# Nanobody edits against a Pseudomonas DUF7673 protein

The nanobody covers two helical stretches of its target, a DUF7673 domain-containing protein from Pseudomonas, and the loops adjoining them. This surface mixes small and nonpolar side chains with polar and charged ones.

Target sequence: MKATLDPDTQHALELLLTTAQYDTEQGRVAASFLLSWWNDIDPPRFALTDVWVLNQELAQACAQLFSWLAVHHVPPDLLGFRVPFEALASAWRDRV

Starting nanobody: EVQLVESGGGLVQAGGSLRLSCVASGIISPDALMAWYRQPPGNERDWVATILGELTNYADSVKGRFTVSRDNAKNTLYLQMNSLEPEDTATYYCWDLRHQIWGQGTLVTVSS

Predicted starting complex, target first:
């Protein structure tokens, strides 16, 4: 059974994924945030103040996604994002 | 519309080499995250390699034998496969994070 995202949370997730696909400081922080949700083995270290690296739009996307997570206890796998998160973890493994 | 087309698969003896290509039709972001996956017959699709900018990572089973690279000018992702083993037999797919799309796949068969 898969949960579904509302459009605003879907957009926030997609924006963070789009940012995380690049080897930039914002990309690293976005990846670290997302991978902290996904888990598991050797999860990245994410400090709340890391969001200060992000521009306002990206920081707001993190807030949107976190608000969703606080209510819906669903991992990305059950939302159909397993492949994107696997790819993200493989790309950033030693750098987040 | 963006499409990914893999090529370069075929039949090769164990110990041999193949170079796979994945050509993107349409606009693909340079240096963006792309990956190779493979699906052995009767099995699930497994991660093989990922490239992000100049950073590369590989599944343990292919490390040292496979090399991922890309040519942004040609919108092409490559997978150089050396020292091929029968267990490398699979349909190989490229994948693009931005569009979350797969290619059609290219079959690699490694005979003993």
């Amino acid at each position: 059974m898969k949960a579904t995202l509302d459009p605003d949370t879907q957009h926030a997730l997609e924006l963070l994924l789009t940012t995380a696909q690049y080897d930039t400081e914002q990309g690293r922080v976005a990846a670290s945030f997302l991978l902290s949700w996904w888990n598991d083995i050797d999860p990245p270290r994410f400090a709340l103040t890391d969001v200060w690296v992000l521009n306002q739009e990206l920081a707001q996307a993190c807030a949107q996604l976190f608000s969703w997570l606080a209510v819906h206890h669903v991992p990305p796998d059950l939302l159909g994002f397993r492949v994107p998160f696997e790819a993200l973890a493989s790309a950033w493994r030693d750098r987040v | 519309e963006v499409q990914l087309v893999e090529s370069g698969g075929g039949l090769v003896q164990a110990g041999g080499s193949l170079r796979l290509s994945c050509v993107a039709s349409g606009i693909i972001s340079p240096d963006a995250l792309m990956a190779w996956y493979r699906q052995p017959p009767g099995n699930e699709r497994d991660w093989v390699a990922t490239i992000l900018g100049e950073l590369t990572n590989y599944a343990d089973s292919v490390k040292g034998r496979f090399t991922v690279s890309r040519d942004n000018a040609k919108n092409t992702l490559y997978l150089q496969m050396n020292s091929l083993e029968p267990e490398d037999t699979a349909t190989y797919y490229c994948w693009d994070l931005r569009h979350q799309i797969w290619g059609q796949g290219t079959l690699v068969t490694v005979s003993s």

Every structure and outcome here is computed, and none has been measured. Residues are numbered sequentially along each chain, without an antibody numbering scheme. Each design is made from, and compared with, the template: the best design so far, initially the starting nanobody. Edited residues always belong to the binder.

## Design 1: L52->M

L52 in CDR2 packs against target Q21, Y22, D23, A91 and W92, where the two stretches meet. Replacing it with methionine is predicted to strengthen binding greatly, and this design becomes the template.

M52 touches the same residues, while contact with target A91 shifts from binder L33 and T50 to L55. The contacts do not explain so large a gain, but a flexible, unbranched chain may fit this junction better.

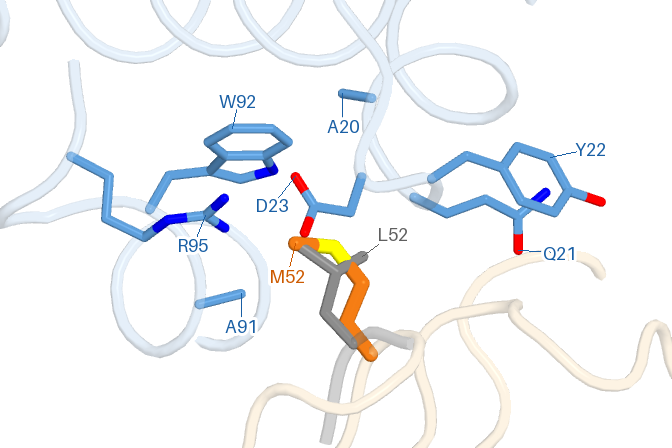
L52->M near target Q21, D23, A91 and W92, with the old side chain gray, the new one orange and target residues blue. Throughout, dashed lines are the polar contacts of just the one model drawn; the text counts only contacts that most of the models share.

## Design 2: L33->F, L55->V, N57->G, R98->P

L33 in CDR1 makes a backbone hydrogen bond with target Q21 and packs against Q21, A87 and L88. In CDR2, L55 contacts target A91 and R95, and N57 hydrogen-bonds to the target S90 backbone. R98 in CDR3 grazes target T18 and Q21. The design ranks far lower, so the template stays.

No reliable binding mode emerges. Phenylalanine may crowd position 33, and glycine cannot make the side-chain hydrogen bond, but the edits cannot be separated.

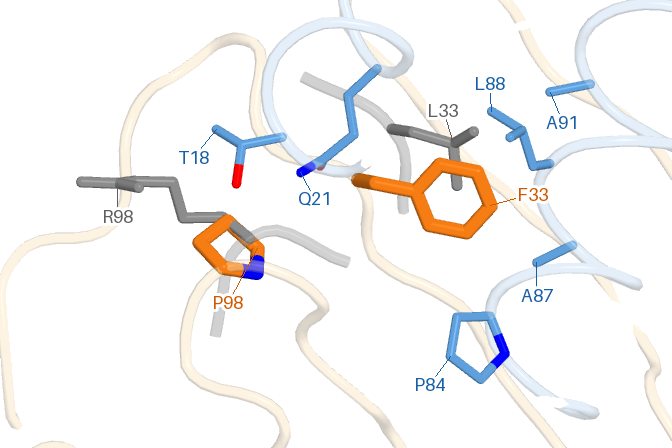
L33->F and R98->P with target T18, Q21, A87 and L88.

## Design 3: M52->I, N57->D

M52 sits between target Q21–D23 and A91–W92, and N57 bonds to the target S90 backbone. This pair of edits is predicted to be strongly deleterious and is dropped.

The binder's placement becomes uncertain. Isoleucine branches next to the backbone and may fit the junction poorly, while aspartate cannot donate a hydrogen bond to a backbone carbonyl. Either could be responsible.

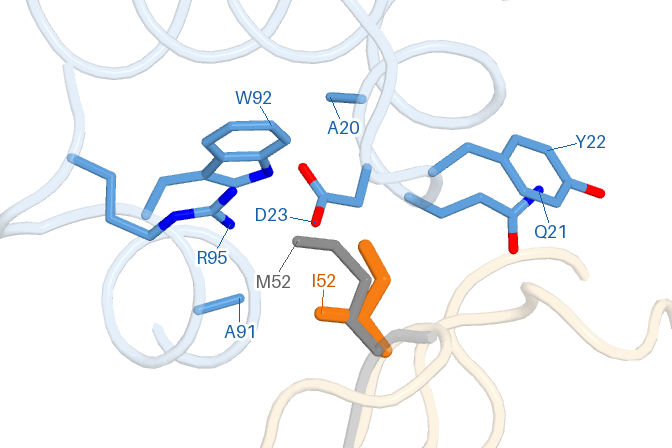
M52->I laid onto the template's pose, beside target Q21, D23, A91 and W92.

## Design 4: D31->S, A32->D, L55->I, L97->D

In CDR1, D31 brushes target Q21 and Y22, and A32 rests against both. L55 contacts target A91 and R95, and L97 in CDR3 contacts target Q21 and P84. The result is expected to be a much weaker binder, and the template is unchanged.

The model finds no dependable pose. Putting carboxylates at two nonpolar contacts, 32 and 97, plausibly costs hydration without providing a charged partner, though neither edit is tested alone.

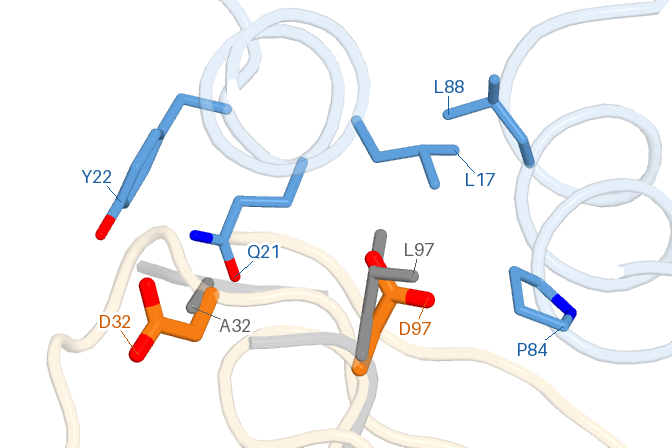
L97->D and A32->D laid onto the template's pose, near target Q21, Y22 and P84.

## Design 5: L33->F, Q100->F

L33 lies against target Q21, A87 and L88, and Q100 in CDR3 touches target P84. With phenylalanine at both positions, the design ranks far lower and is set aside.

Its position on the target is unresolved. L33->F is shared with design 2, which suggests that a ring is too bulky there, but Q100->F may also contribute.

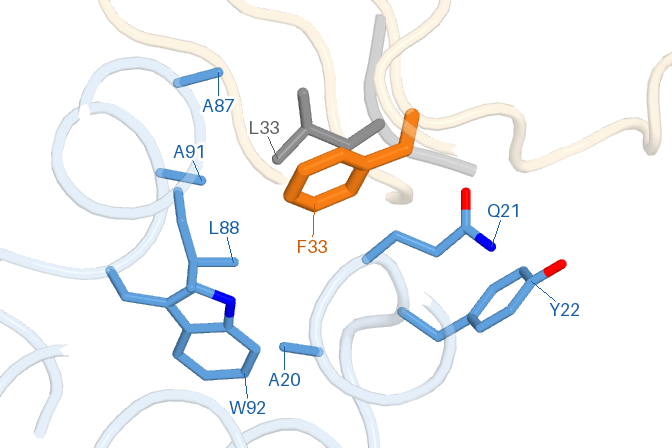
L33->F laid onto the template's pose, among target Q21, A87, L88 and A91.

## Design 6: M52->L, L97->F

M52 occupies the junction by target D23 and W92, and L97 packs against target Q21 and P84. Together the edits are predicted to weaken binding, and neither is kept.

L52 keeps the same partners and F97 adds target L17 and L88, but binder T50 loses its hydrogen bond to target S90. Given design 1, the return to leucine could account for the decline, so F97 itself need not be harmful.

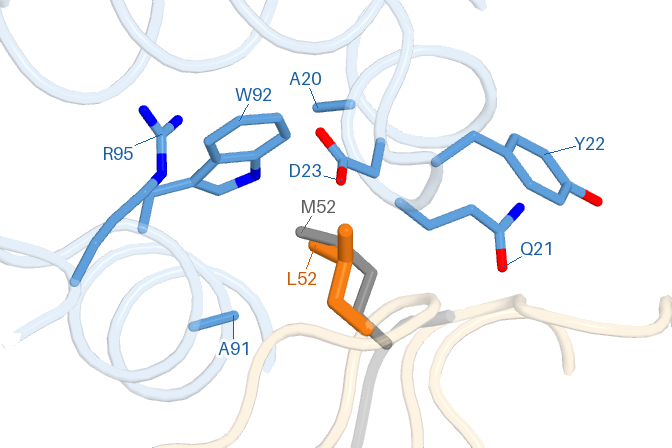
M52->L with target Q21, Y22, D23, A91 and W92.

## Design 7: A32->G, R98->E

A32 packs against target Q21 and Y22, while R98 makes only glancing contact with target T18 and Q21. This design is expected to be a stronger binder and becomes the template.

E98 hydrogen-bonds to target Q21, whose amide is a suitable donor for a carboxylate. G32 hardly reaches the target, but binder D31 now packs against target Y22, and L33 regains target A91. The new hydrogen bond is a plausible source of the gain, although the edits are not separated.

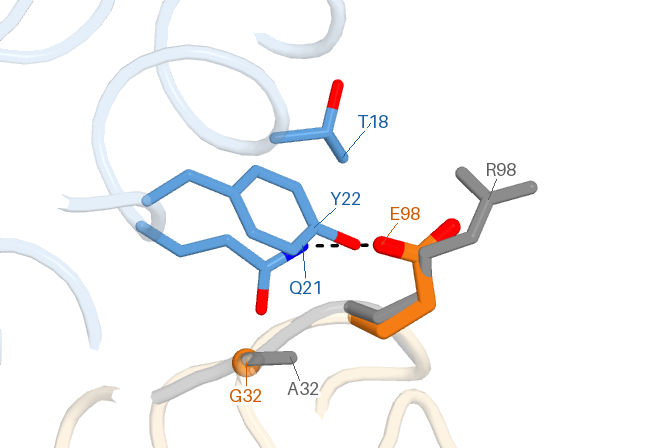
R98->E and A32->G with target T18, Q21 and Y22.

## Design 8: D31->G, G32->P, L55->I, L97->T

In the new template, D31 rests on target Y22, and G32 skims target Q21 and Y22. L55 contacts target D23 and R95, and L97 contacts target L17 and Q21. The combination is predicted to be beneficial, and all four edits carry forward into the template.

P32 packs against target Q21 and Y22, while G31 and binder S29 lose their hold on the target. I55 keeps its partners, and T97 contacts target Q21 and P84. Binder E98 gains a hydrogen bond to target T18, and N57 gains one to the target A91 backbone. Proline may restore packing while stiffening CDR1, but the credit belongs to the set.

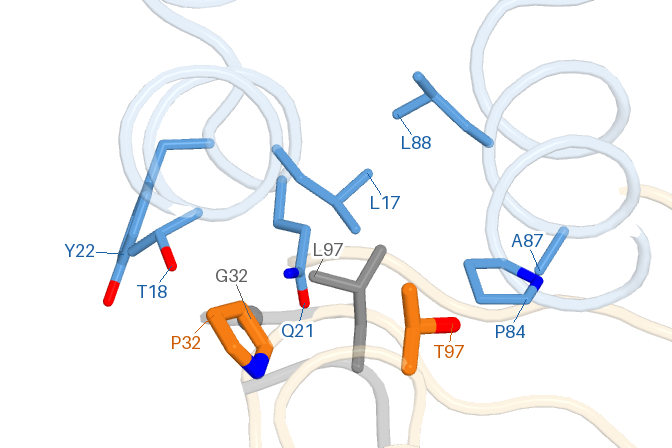
L97->T and G32->P with target T18, Q21, Y22 and P84.

## Design 9: L33->M, T97->V

L33 packs against target Q21, A87, L88 and A91, with its backbone bonded to Q21. T97 touches target Q21 and P84. The design ranks far below the template and is discarded.

No convincing complex is modelled. Both edits are conservative, so leucine's shape or threonine's hydroxyl may matter in this template, but which one is unclear.

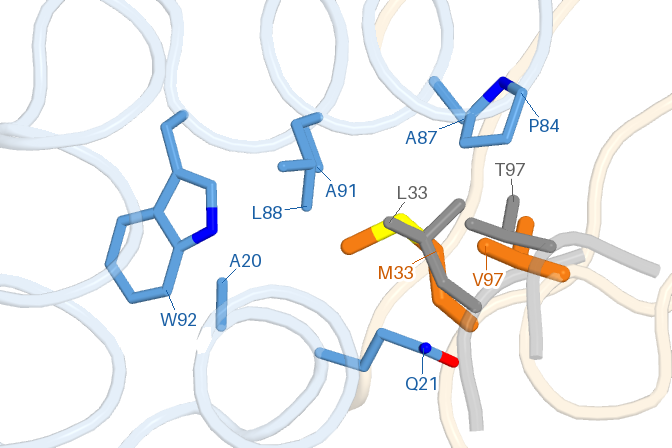
L33->M and T97->V with target Q21, P84, A87 and L88.

## Design 10: Y58->L, T97->S

Y58 in CDR2 forms a backbone hydrogen bond to target R93, and T97 lies between target Q21 and P84. A weaker binder is expected from these edits, so the template stands.

L58 only grazes target R93, and binder W47 loses contact with that residue. S97, lacking threonine's methyl group, loses target P84 and scarcely reaches Q21. Looser contact at either site could explain the decline.

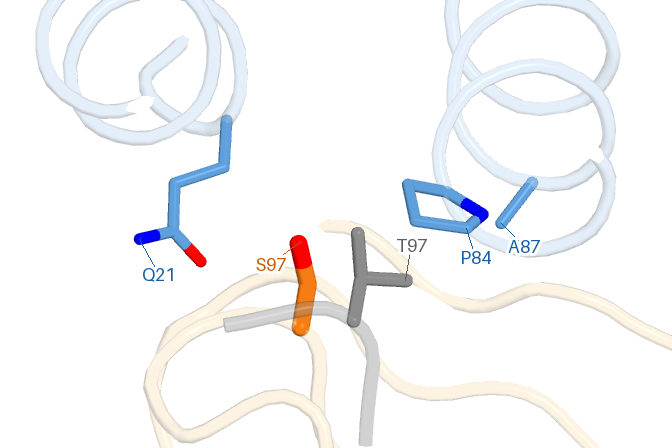
T97->S with target Q21, P84 and A87.

## Design 11: P32->N, L33->I, M52->W, W95->F

P32, L33 and M52 all contact target Q21, along with target Y22, L88 and W92, respectively. Binder W95 in CDR3 covers target V83 and P84. Changing all four is predicted to weaken binding severely, and nothing is retained.

The model cannot place the binder with confidence. Tryptophan may overfill the junction at 52, but with so many central contacts altered the cause is undetermined.

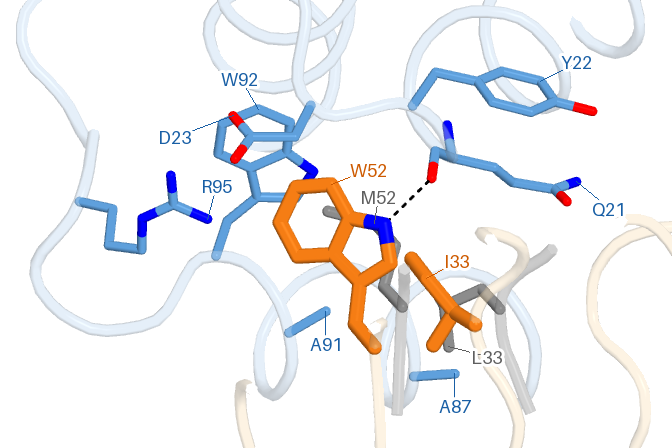
M52->W and L33->I with target Q21, D23, A87, A91 and W92.

## Design 12: P32->R

P32 packs against target Q21 and Y22. This single edit is predicted to be strongly deleterious, and proline stays.

R32 keeps target Y22 but loses Q21. Binder T97 also loses target Q21, and I55 loses target D23. A long, charged side chain probably fits this spot poorly, and it gives up proline's restraint on the loop.

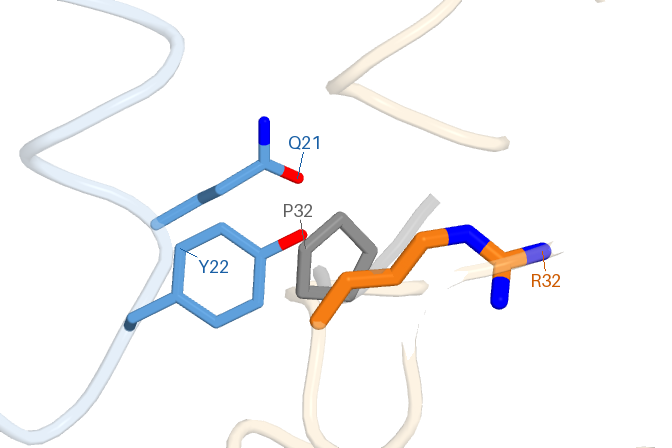
P32->R with target Q21 and Y22.

## Design 13: M52->L, W95->F

M52 contacts target Q21, D23, A91 and W92, and binder W95 lies over target V83 and P84. The design ranks much lower, leaving the template in place.

L52 no longer reaches target D23, and the smaller F95 loses target P84. Binder E98 also loses its hydrogen bonds to target T18 and Q21. Shorter reach at both edited sites may let the binder shift.

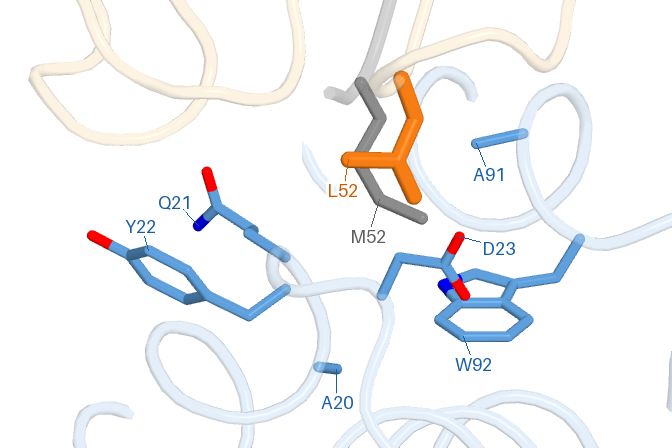
M52->L with target Q21, D23, A91 and W92.

## Design 14: M52->L, I55->R

M52 and I55 both contact target D23, and I55 also packs against target R95. Much weaker binding is predicted for this pair, which is not adopted.

R55 forms a salt bridge with target D23, bonds to the target A91 backbone and touches target W92, but it sits near the like charge of target R95. L52 loses target D23, binder N57 loses its bond to target A91, and E98 loses target T18. The salt bridge apparently cannot offset these costs, though the effect of R55 alone is unknown.

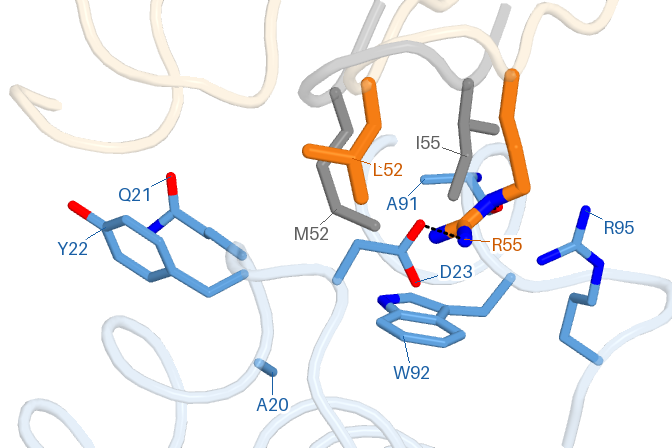
M52->L and I55->R with target D23, A91, W92 and R95.

## Design 15: P32->T, Q100->F

P32 rests on target Q21 and Y22, and Q100 on target F81 and P84. The edited nanobody is expected to be a far weaker binder, so the template is kept.

T32 retains both partners and F100 adds target L17. However, the hydrogen bonds from binder N57 to target A91 and from E98 to target T18 disappear. The extra nonpolar contact may come at the cost of overall alignment, and either edit could cause that shift.

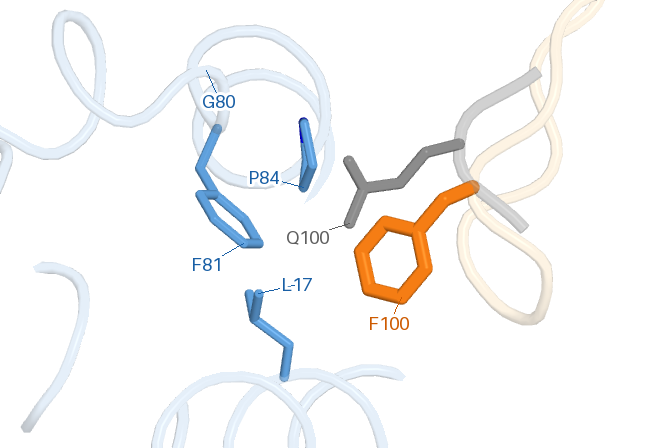
Q100->F with target L17, F81 and P84.

## Design 16: P32->L

P32 contacts target Q21 and Y22 from CDR1. With leucine in its place, the design ranks far lower, and the edit is dropped.

L32 touches the same residues, yet binder I55 loses target D23 and E98 loses target T18. Since uncharged leucine and charged arginine both fare poorly, added bulk or the loss of proline's backbone constraint is a likelier cause than charge.

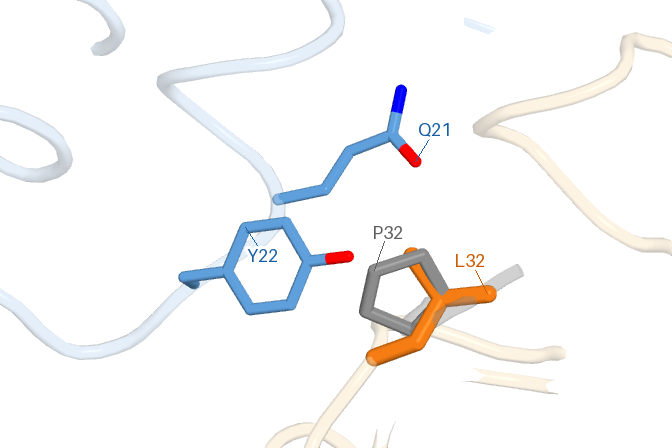
P32->L with target Q21 and Y22.

## The final design

Design 8 is the best overall. It carries D31->G, A32->P, L52->M, L55->I, L97->T and R98->E, has a confidently modelled interface and ranks far higher than the starting nanobody.

Final nanobody: EVQLVESGGGLVQAGGSLRLSCVASGIISPGPLMAWYRQPPGNERDWVATIMGEITNYADSVKGRFTVSRDNAKNTLYLQMNSLEPEDTATYYCWDTEHQIWGQGTLVTVSS

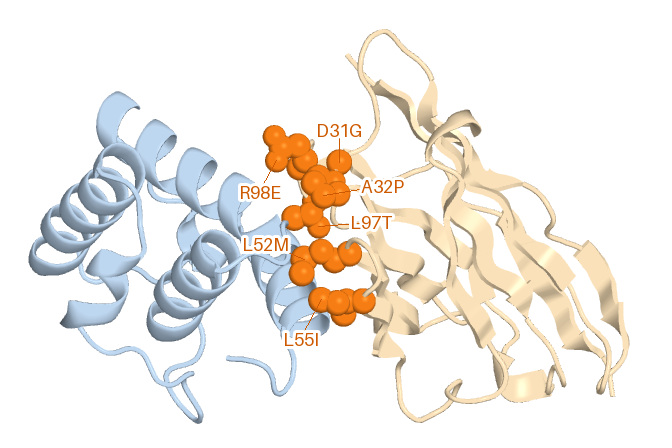
The final complex, with the target pale blue, the binder pale orange and side chains that differ from the start as orange spheres.

## What the target wants from a binder

The predictions favor a close fit around target Q21, which binder P32, L33, M52, T97 and E98 all contact. The clearest preferences, each supported by single edits, are flexible methionine at 52, between target D23 and W92, and compact proline at 32, against target Y22.

Support elsewhere comes from combined edits. It favors leucine at 33 against target A87, L88 and A91, an aliphatic residue at 55, tryptophan at 95 over target V83 and P84, threonine at 97, and glutamate at 98 to bond with target T18 and Q21. Binder T50, N57 and Y58 add hydrogen bonds along target S90–R93, while framework W47 and W102 supply aromatic packing.

The predictions argue against large side chains at 32 and against replacing M52 or L33, although L33 is never changed alone. An added aromatic contact or salt bridge is no assurance of a gain when the surrounding packing and hydrogen bonds are lost.